Mutating a nanobody against the SIS domain of MurR

Our target was the SIS domain of the HTH-type transcriptional regulator MurR from Shigella flexneri serotype 5b.

Target sequence: IIEVISKAPFIQITGLGGSALVGRDLSFKLMKIGYRVACEADTHVQATVSQALKKGDVQIAISYSGSKKEIVLCAEAARKQGATVIAITSLADSPLRRLAHFTLDTVSGETEWRSSSMSTRTAQNSVTDLLFVGLVQHQ

Starting nanobody, numbered sequentially rather than by an antibody scheme: QVQLQESGGGLVEAGGSLRLSCLGSGLTLRNYAVGWFRQAPGKEREFVASISAYRDITNYADSVKGRFTISRDNAKNTVYLQMSSLKPEDTAVYYCAGFSRTRGLVWGQGTQVTVSS

Folding the sequences together gives this model.
């Protein structure tokens, strides 16, 4: 995965709700080390951006369920453009997981009763932080 | 100066047709994915149609499928939205937005479409 991202001329990060916040954090970190990254907040705009991708580009799709229609549409668009799709998603089978060329699994600490969305975001941030560290070390 | 300019909006009777244009200035729209969006008073902006960069892969919102057609004329540096069988619920300000890998996201200023019954 690190090798594929490190060679990408352009990276798009997609996500909805809390996953969008995780995506914006990752986009900022990647831009600081020299990557060209788009991470748009509006999911309809994300779909348009996905249609500007080309072979060699990477889409990093962040969705715990992997079933959010808007994120799946972005991944489909990226695939049609010839881009590589990397999913950050749960272990469960999903449309996003089936579309992805590579998958980074999130395992949420589900012992918290009050906010599974906060637990999910923490797990996603752990994955994106490890990805970032790996990319820094690869340089 | 890099811009997108919409034109072709106006008042039309239900069942009528309009063609919107999204003209690029200072940019080459061939390299852009272009989307049309609309916003009616008191509603959130919604996706209408898009056409991919380099290839003419199109997508449409379910509410406009079969009635609207997006197309590109690279020689004129223009993207069109052909709207047919217009309904009063199509009344909105229509925006084009373009995205390229080198320039990022660019929005037009919008054009009003009003469909009377």
């Amino acid at each position: 995965i690190i090798e594929v991202i490190s060679k990408a001329p352009f990276i798009q990060i997609t996500g909805l709700g809390g996953s969008a916040l995780v995506g914006r954090d990752l986009s900022f970190k990647l831009m600081k080390i020299g990557y060209r990254v788009a991470c748009e907040a509006d999911t309809h705009v994300q779909a348009t951006v996905s249609q500007a991708l080309k072979k060699g580009d990477v889409q990093i799709a962040i969705s715990y369920s992997g079933s959010k229609k808007e994120i799946v549409l972005c991944a489909e668009a990226a695939r049609k453009q010839g881009a590589t799709v990397i999913a950050i998603t749960s272990l469960a089978d999903s449309p996003l997981r089936r579309l992805a060329h590579f998958t980074l699994d999130t395992v949420s600490g589900e012992t918290e009763w009050r906010s599974s969305s906060m637990s999910t975001r923490t797990a996603q941030n752990s994955v994106t932080d490890l990805l970032f560290v790996g990319l820094v070390q690869h340089q | 100066q890099v811009q997108l300019q919409e034109s072709g909006g106006g008042l039309v009777e239900a069942g009528g047709s309009l063609r919107l244009s999204c003209l690029g200035s200072g940019l080459t729209l061939r390299n852009y994915a272009v989307g049309w969006f609309r916003q009616a008073p008191g509603k959130e902006r919604e996706f209408v149609a898009s056409i991919s960069a380099y290839r003419d892969i199109t997508n449409y919102a379910d509410s406009v499928k079969g009635r609207f057609t997006i197309s590109r004329d690279n020689a004129k540096n223009t993207v069109y939205l052909q709207m047919s069988s217009l309904k009063p619920e199509d009344t909105a300000v229509y925006y084009c937005a373009g995205f390229s890998r080198t320039r990022g996201l660019v929005w037009g200023q919008g054009t009003q479409v009003t469909v009377s019954s």

The structures here were computed rather than measured, so please take every effect on binding as a prediction too.

Introduced into the starting binder, G35→P + R55→L improved the predicted affinity. In CDR1, G35 had only grazed the target's T48, whereas proline rested against it. In CDR2, R55 had hydrogen-bonded to the backbone of target K80, and leucine lay against Q81 instead. Elsewhere, binder F37 lost contact with target V45, binder F47 with target H44, and the backbone of binder I57 lost its hydrogen bond to target Q51. The new nonpolar packing may have outweighed those losses, though we cannot credit either mutation alone. This variant became the parent, the design on which further mutations were made.

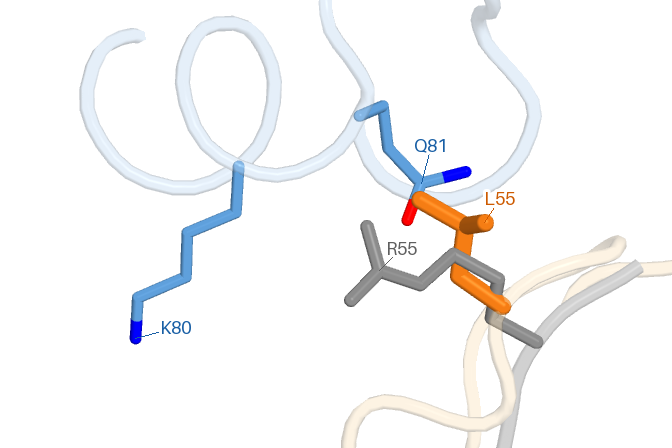
R55→L is shown beside target K80 and Q81, with the old side chain in gray, the new one in orange and the target's residues in blue. Dashes in these pictures mark polar contacts in a single prediction; only those that persist from model to model count as bonds in the text.

Next came I57→T, which in the model appeared to leave binding essentially unaffected. Isoleucine and threonine both leaned on target K80 from CDR2. Both branch at the beta carbon, and the smaller, more polar one apparently supplied enough of the same surface. The parent kept I57.

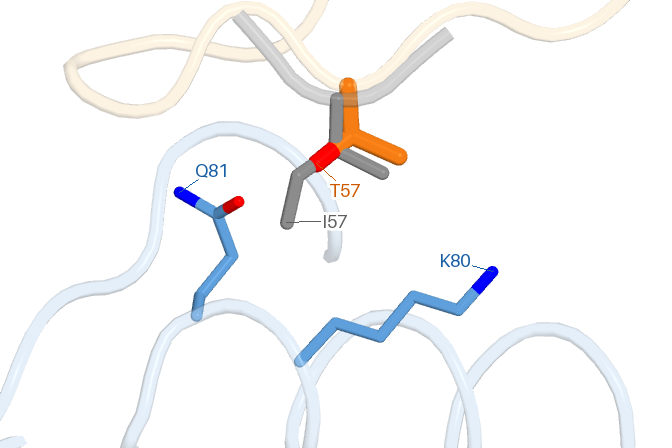
I57→T is shown with target K80 and Q81.

According to the prediction, N59→G made the binder far worse at holding the target. This CDR2 asparagine had merely brushed target Q51 and K80, yet without it the binder could not be placed reliably. Such light contacts do not explain so large a loss. Perhaps glycine, with its flexible backbone, loosened this part of the binder.

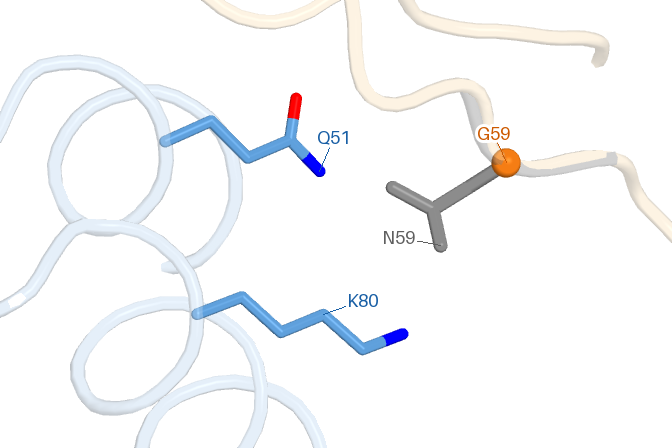
N59→G is laid onto the parent's pose, near target Q51 and K80.

The F99→Y variant showed reduced binding in the prediction. From CDR3, F99 had sat against a nonpolar patch made of target F10, V49 and A52. Tyrosine kept V49 and A52 but exchanged F10 for T48, and binder A53 lost its packing against target A52. The likely lesson is that an added hydroxyl, which needs both room and a polar partner, suited this patch poorly.

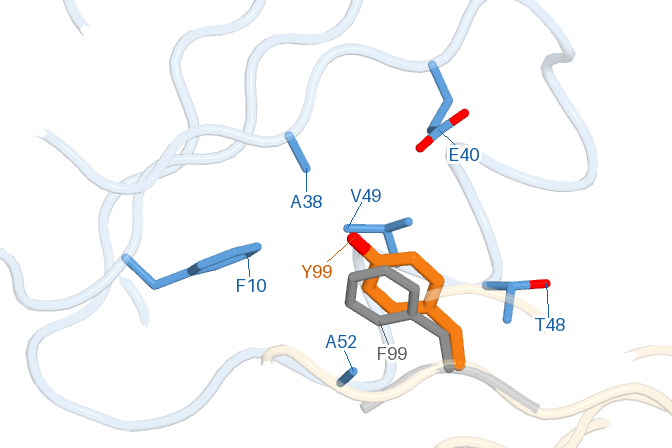
F99→Y is shown among target F10, A38, E40, T48, V49 and A52.

Introduced together, P35→G + Y54→G + R101→N severely compromised the computed affinity. In the parent, P35 touched target T48, and Y54 in CDR2 lay along target K54. R101 in CDR3 contacted target F10, K54 and D57, forming a salt bridge with D57 while sitting close to the like charge of K54. The variant had no convincing bound arrangement. Every mutation shortened or removed a contacting side chain, so lost surface is a plausible cause, but we cannot apportion the blame.

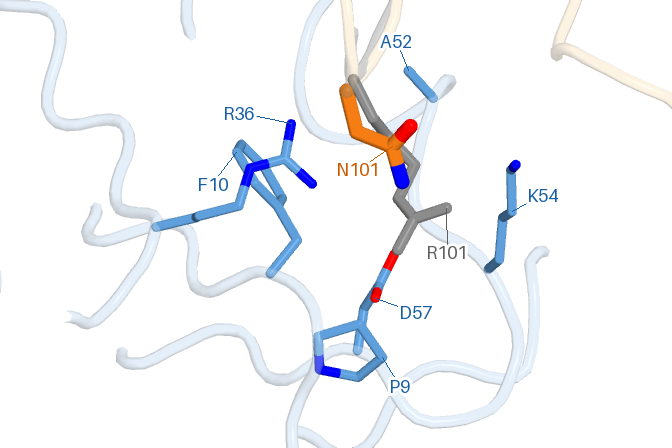
R101→N is shown with target P9, F10, R36, A52, K54 and D57.

The next model carried P35→Q + R101→G, and the pair appeared to impair binding greatly. The proline's contact with target T48 and the arginine's reach to target F10, K54 and D57 gave way to an uncertain placement of the whole binder. Glutamine may have been too long for the space beside T48, glycine may have left CDR3 without an anchor, or both.

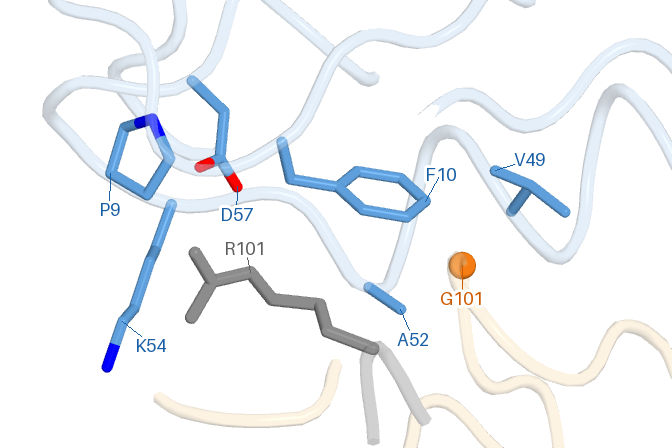
R101→G is overlaid on the parent's pose, with target residues including F10, K54 and D57.

By the prediction, P35→Y on its own made the binder much worse at holding the target. Locally, tyrosine looked productive: it kept the contact with target T48, added a hydrogen bond to it and reached V45. But the binder shifted. Its framework F37 picked up target D42 and V45, and its F47 picked up target H44, while its A33 came away from target T48, Q51 and A52. I read this as a large ring wedging CDR1 off the target helix. New contacts need not repay the loss of a close fit.

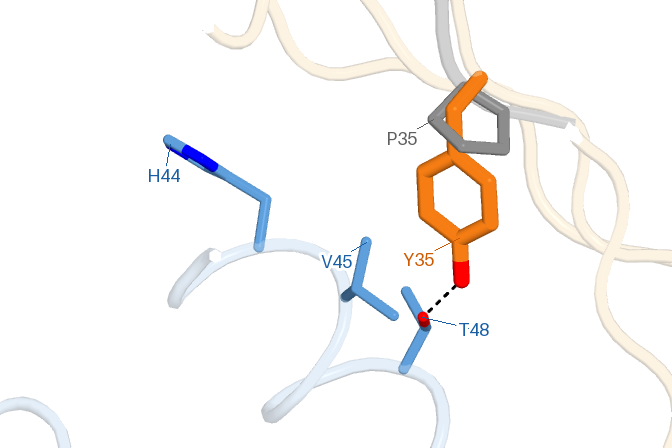
P35→Y is shown with target H44, V45 and T48, the parent having been laid onto the new pose.

The P35→A variant showed about the same predicted binding as the parent. Alanine made only glancing contact with target T48, where proline had packed, and binder F47 regained target H44. So the proline ring itself seemed dispensable, and the contrast with tyrosine suggests that small size mattered more. P35 stayed in the parent.

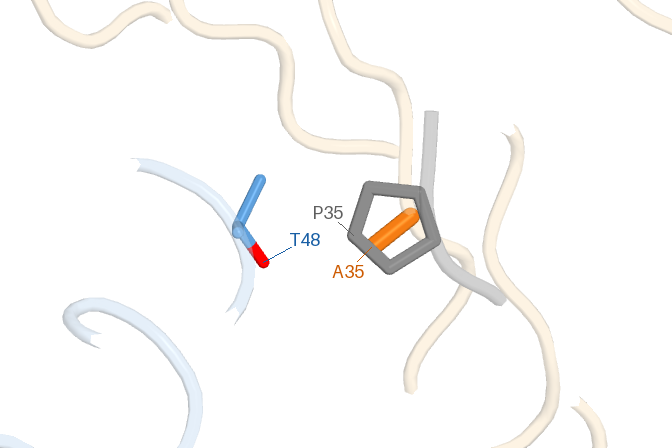
P35→A is shown next to target T48.

Put into the parent, S50→T + L105→I gave a sharply lower predicted affinity. S50 in CDR2 had hydrogen-bonded to target Q51, and L105 in CDR3 had rested on target V45. Afterward, no dependable complex emerged. Both mutations look conservative, but each adds a branch next to the backbone, which may be hard to fit in a tight space. Which one mattered remained open.

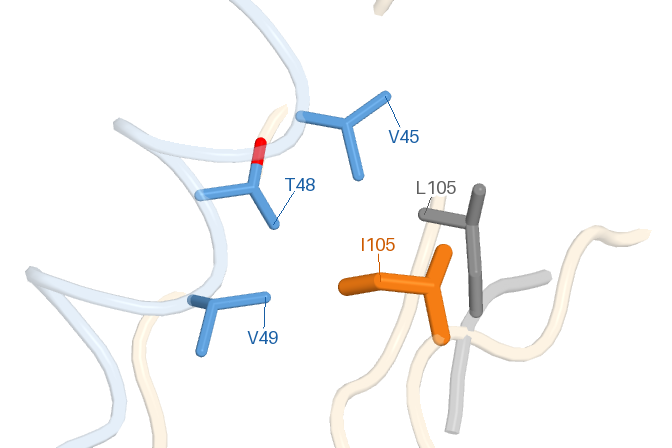
L105→I is shown with target V45, T48 and V49.

When A33→R was modeled, it appeared to impair binding severely. This CDR1 alanine had nestled against target T48, Q51 and A52, and with arginine there the model could not settle on a binding mode. Since this was a single mutation, the inference is more direct: a space that fitted a methyl group probably had no room for a long, charged side chain.

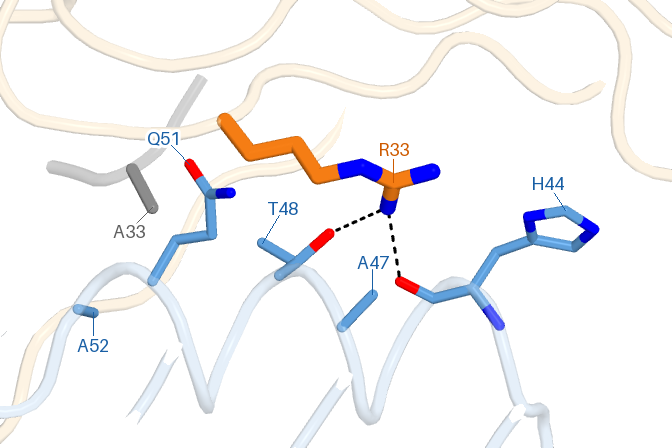
A33→R is shown against target H44, A47, T48, Q51 and A52.

According to the calculation, S50→Y + Y54→W + R101→Y left the binder far less able to hold the target. The original residues had provided a hydrogen bond to target Q51, packing against target K54 and the salt bridge to target D57. The variant's position was too uncertain to tell us what replaced them. Aromatic rings offer surface only where they fit, and one in place of the little serine may have crowded Q51, although the other mutations could also have contributed.

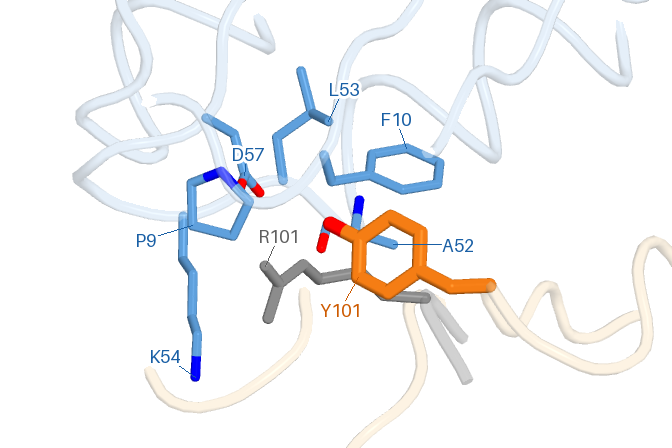
R101→Y is superimposed on the parent's pose, near target P9, F10, A52, L53, K54 and D57.

The A53→P + I57→V + F99→L variant showed greatly reduced binding in the model, with no trustworthy placement on the target. A53 in CDR2 had touched target A52 and used its backbone to hydrogen-bond with target Q51 and Q81. Proline lacks an amide hydrogen and restricts the backbone, so it could have disrupted that arrangement. The other mutations trimmed the side chains that met target K80 and the target's F10, V49 and A52 patch, so several causes were possible.

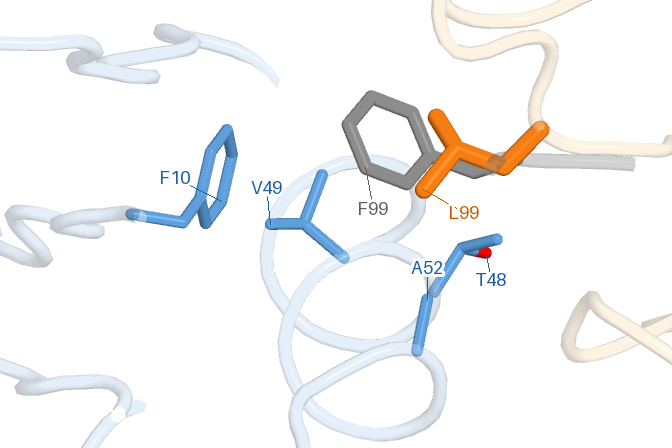
F99→L is laid onto the parent's pose, beside target F10, T48, V49 and A52.

Introduced alone, L29→I gave an improved predicted affinity. Neither leucine nor isoleucine at this CDR1 position made steady contact with the target, so the contacts offer no explanation. The different branching might have altered how the loop sat against the rest of the nanobody, but that is conjecture. This variant became the parent, carrying I29 along with P35 and L55.

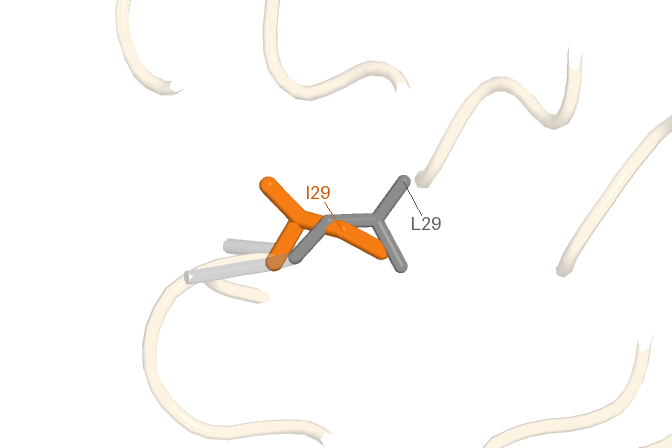
L29→I is shown with no target residue near enough to be drawn.

What was modeled next was T102→K, and it appeared to make little difference to binding. Threonine in CDR3 had only skimmed target R36, and lysine did the same. Presumably the position was too peripheral for the added positive charge to matter much. The parent retained T102.

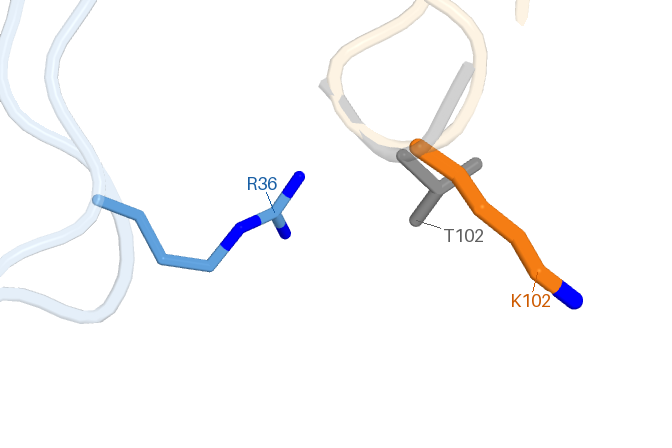
T102→K is shown near target R36.

The prediction for S50→Y + S52→P + F99→H was a binder far worse at holding the target. S50 had hydrogen-bonded to target Q51, while its CDR2 neighbor S52 lay against that glutamine and hydrogen-bonded to target Q81. F99 had covered target F10, V49 and A52. No well-defined complex remained. Bulk at 50, a lost hydroxyl at 52 and a more polar ring at 99 were each plausible liabilities, and this variant did not separate them.

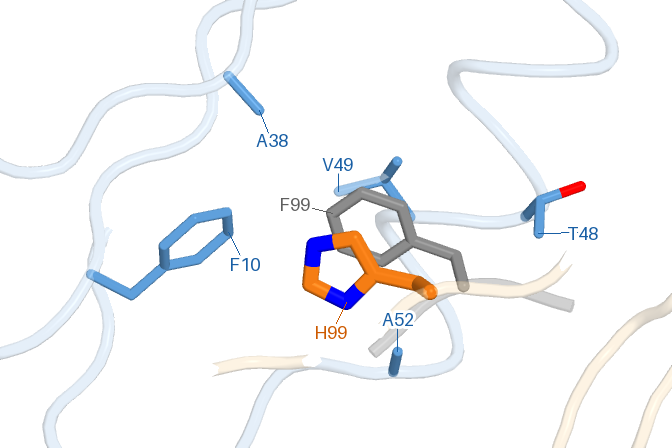
F99→H is shown among target F10, A38, T48, V49 and A52.

The N31→D + N59→Y + R101→Q variant showed improved predicted binding. Position 31 in CDR1 had no lasting target contact before or after. Y59 settled against target Q51, which the asparagine had scarcely reached. Q101 kept the contact with target F10 and the hydrogen bond from its own backbone to target R36. It gave up the salt bridge and the packing against target A52, K54 and D57, but hydrogen-bonded to D57 and to the backbone of A52.

Why might that trade have paid? The arginine had placed a positive charge near target R36 and K54, and neutral glutamine could engage D57 without that repulsion. The tyrosine's added surface may equally have helped, and no variant isolated any of these mutations. We do learn that the salt bridge was not essential in this setting. All three mutations passed into the new parent.

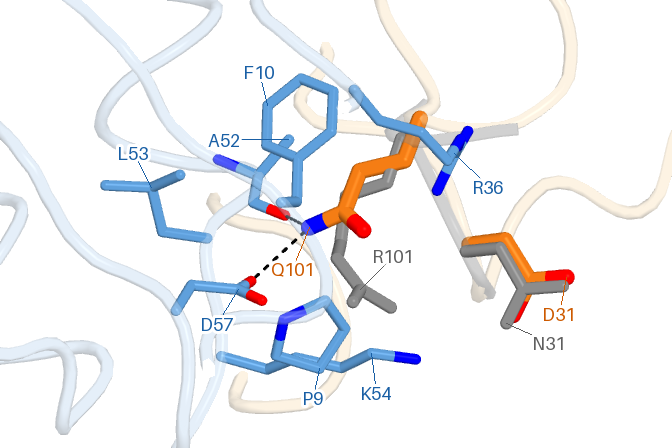
R101→Q + N31→D are shown with target residues including F10, R36, A52, K54 and D57.

Introduced into that parent, S50→N + Y59→I heavily compromised the expected affinity. Asparagine still hydrogen-bonded to target Q51 and now packed against it too, and isoleucine touched Q51 as tyrosine had. The contacts alone therefore do not account for the drop. The fit around Q51 may have depended on a very small residue at 50, a flat side chain at 59, or both.

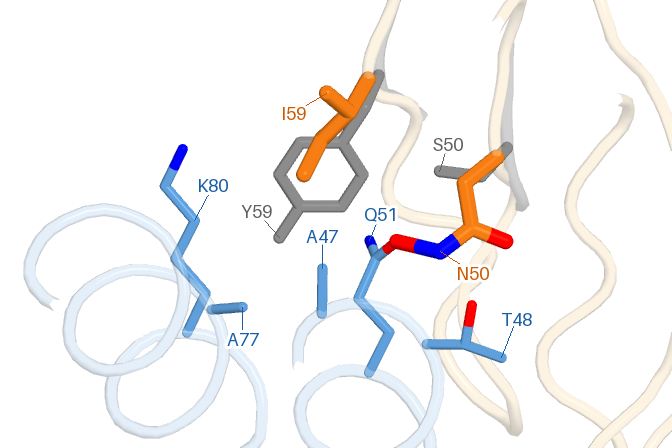
Y59→I + S50→N are shown with target A47, T48, Q51, A77 and K80.

Modeled together, S52→I + I57→H appeared to impair binding greatly. S52 had touched target Q51 and hydrogen-bonded to target Q81, and I57 had leaned on target K80. With both replaced, the binder found no clear seat. Isoleucine removed a hydroxyl and added bulk near two glutamines, which could explain the result, though histidine may also have been a poor partner for K80. The parent was kept.

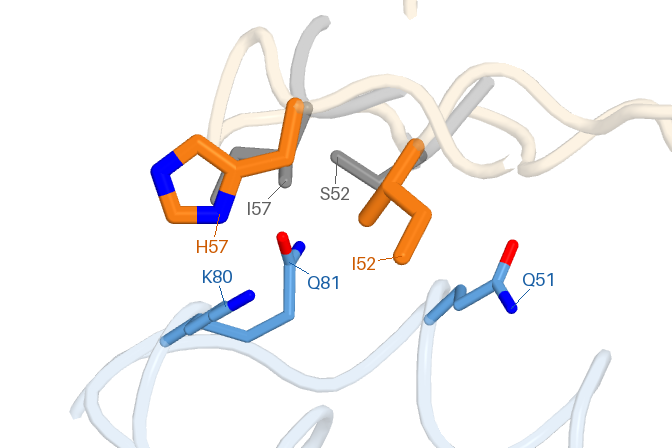
S52→I + I57→H are overlaid on the parent's pose, with target Q51, K80 and Q81.

The best design overall thus carried L29→I + N31→D + G35→P + R55→L + N59→Y + R101→Q. It was predicted to bind far better than the starting nanobody, and its interface was modeled with confidence.

Final sequence: QVQLQESGGGLVEAGGSLRLSCLGSGLTIRDYAVPWFRQAPGKEREFVASISAYLDITYYADSVKGRFTISRDNAKNTVYLQMSSLKPEDTAVYYCAGFSQTRGLVWGQGTQVTVSS

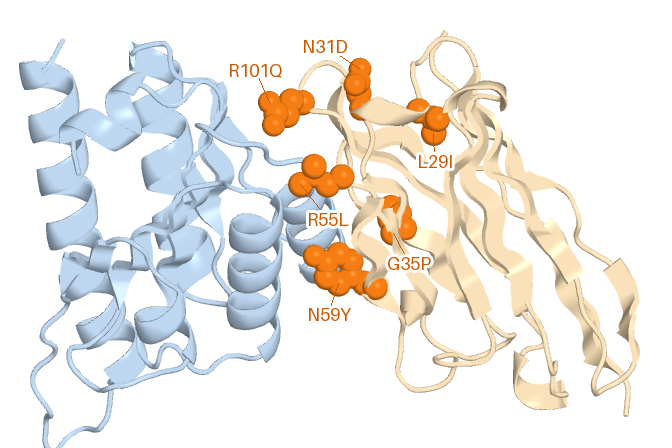
The whole final complex is shown with the target in pale blue, the binder in pale orange and the side chains that differ from the start as orange spheres.

So what did this target want from a binder? The predictions favored a close fit along the target helix bearing T48, Q51 and A52. On the binder, that meant alanine at 33, a small residue such as proline or alanine at 35, and S50, S52 and the backbone of A53 supplying hydrogen bonds to target Q51 and Q81. Larger side chains surrounded them: F99 on the target's nonpolar F10, V49 and A52, L105 on target V45, Y54 on target K54, L55 on target Q81, isoleucine or threonine at 57 on target K80, and Y59 on target Q51. At 101, the best design used a neutral, hydrogen-bonding glutamine amid the target's mixed charges, and away from the interface the predictions preferred isoleucine at 29.

The clearest things to avoid, judging from single mutations, were bulk at binder positions 33 and 35, glycine at 59 and a hydroxyl on the ring at 99. The predictions also argued against enlarging S50 or S52, putting proline at 53, or placing glycine, asparagine or tyrosine at 101, though those warnings came only from combined mutations and deserve more caution.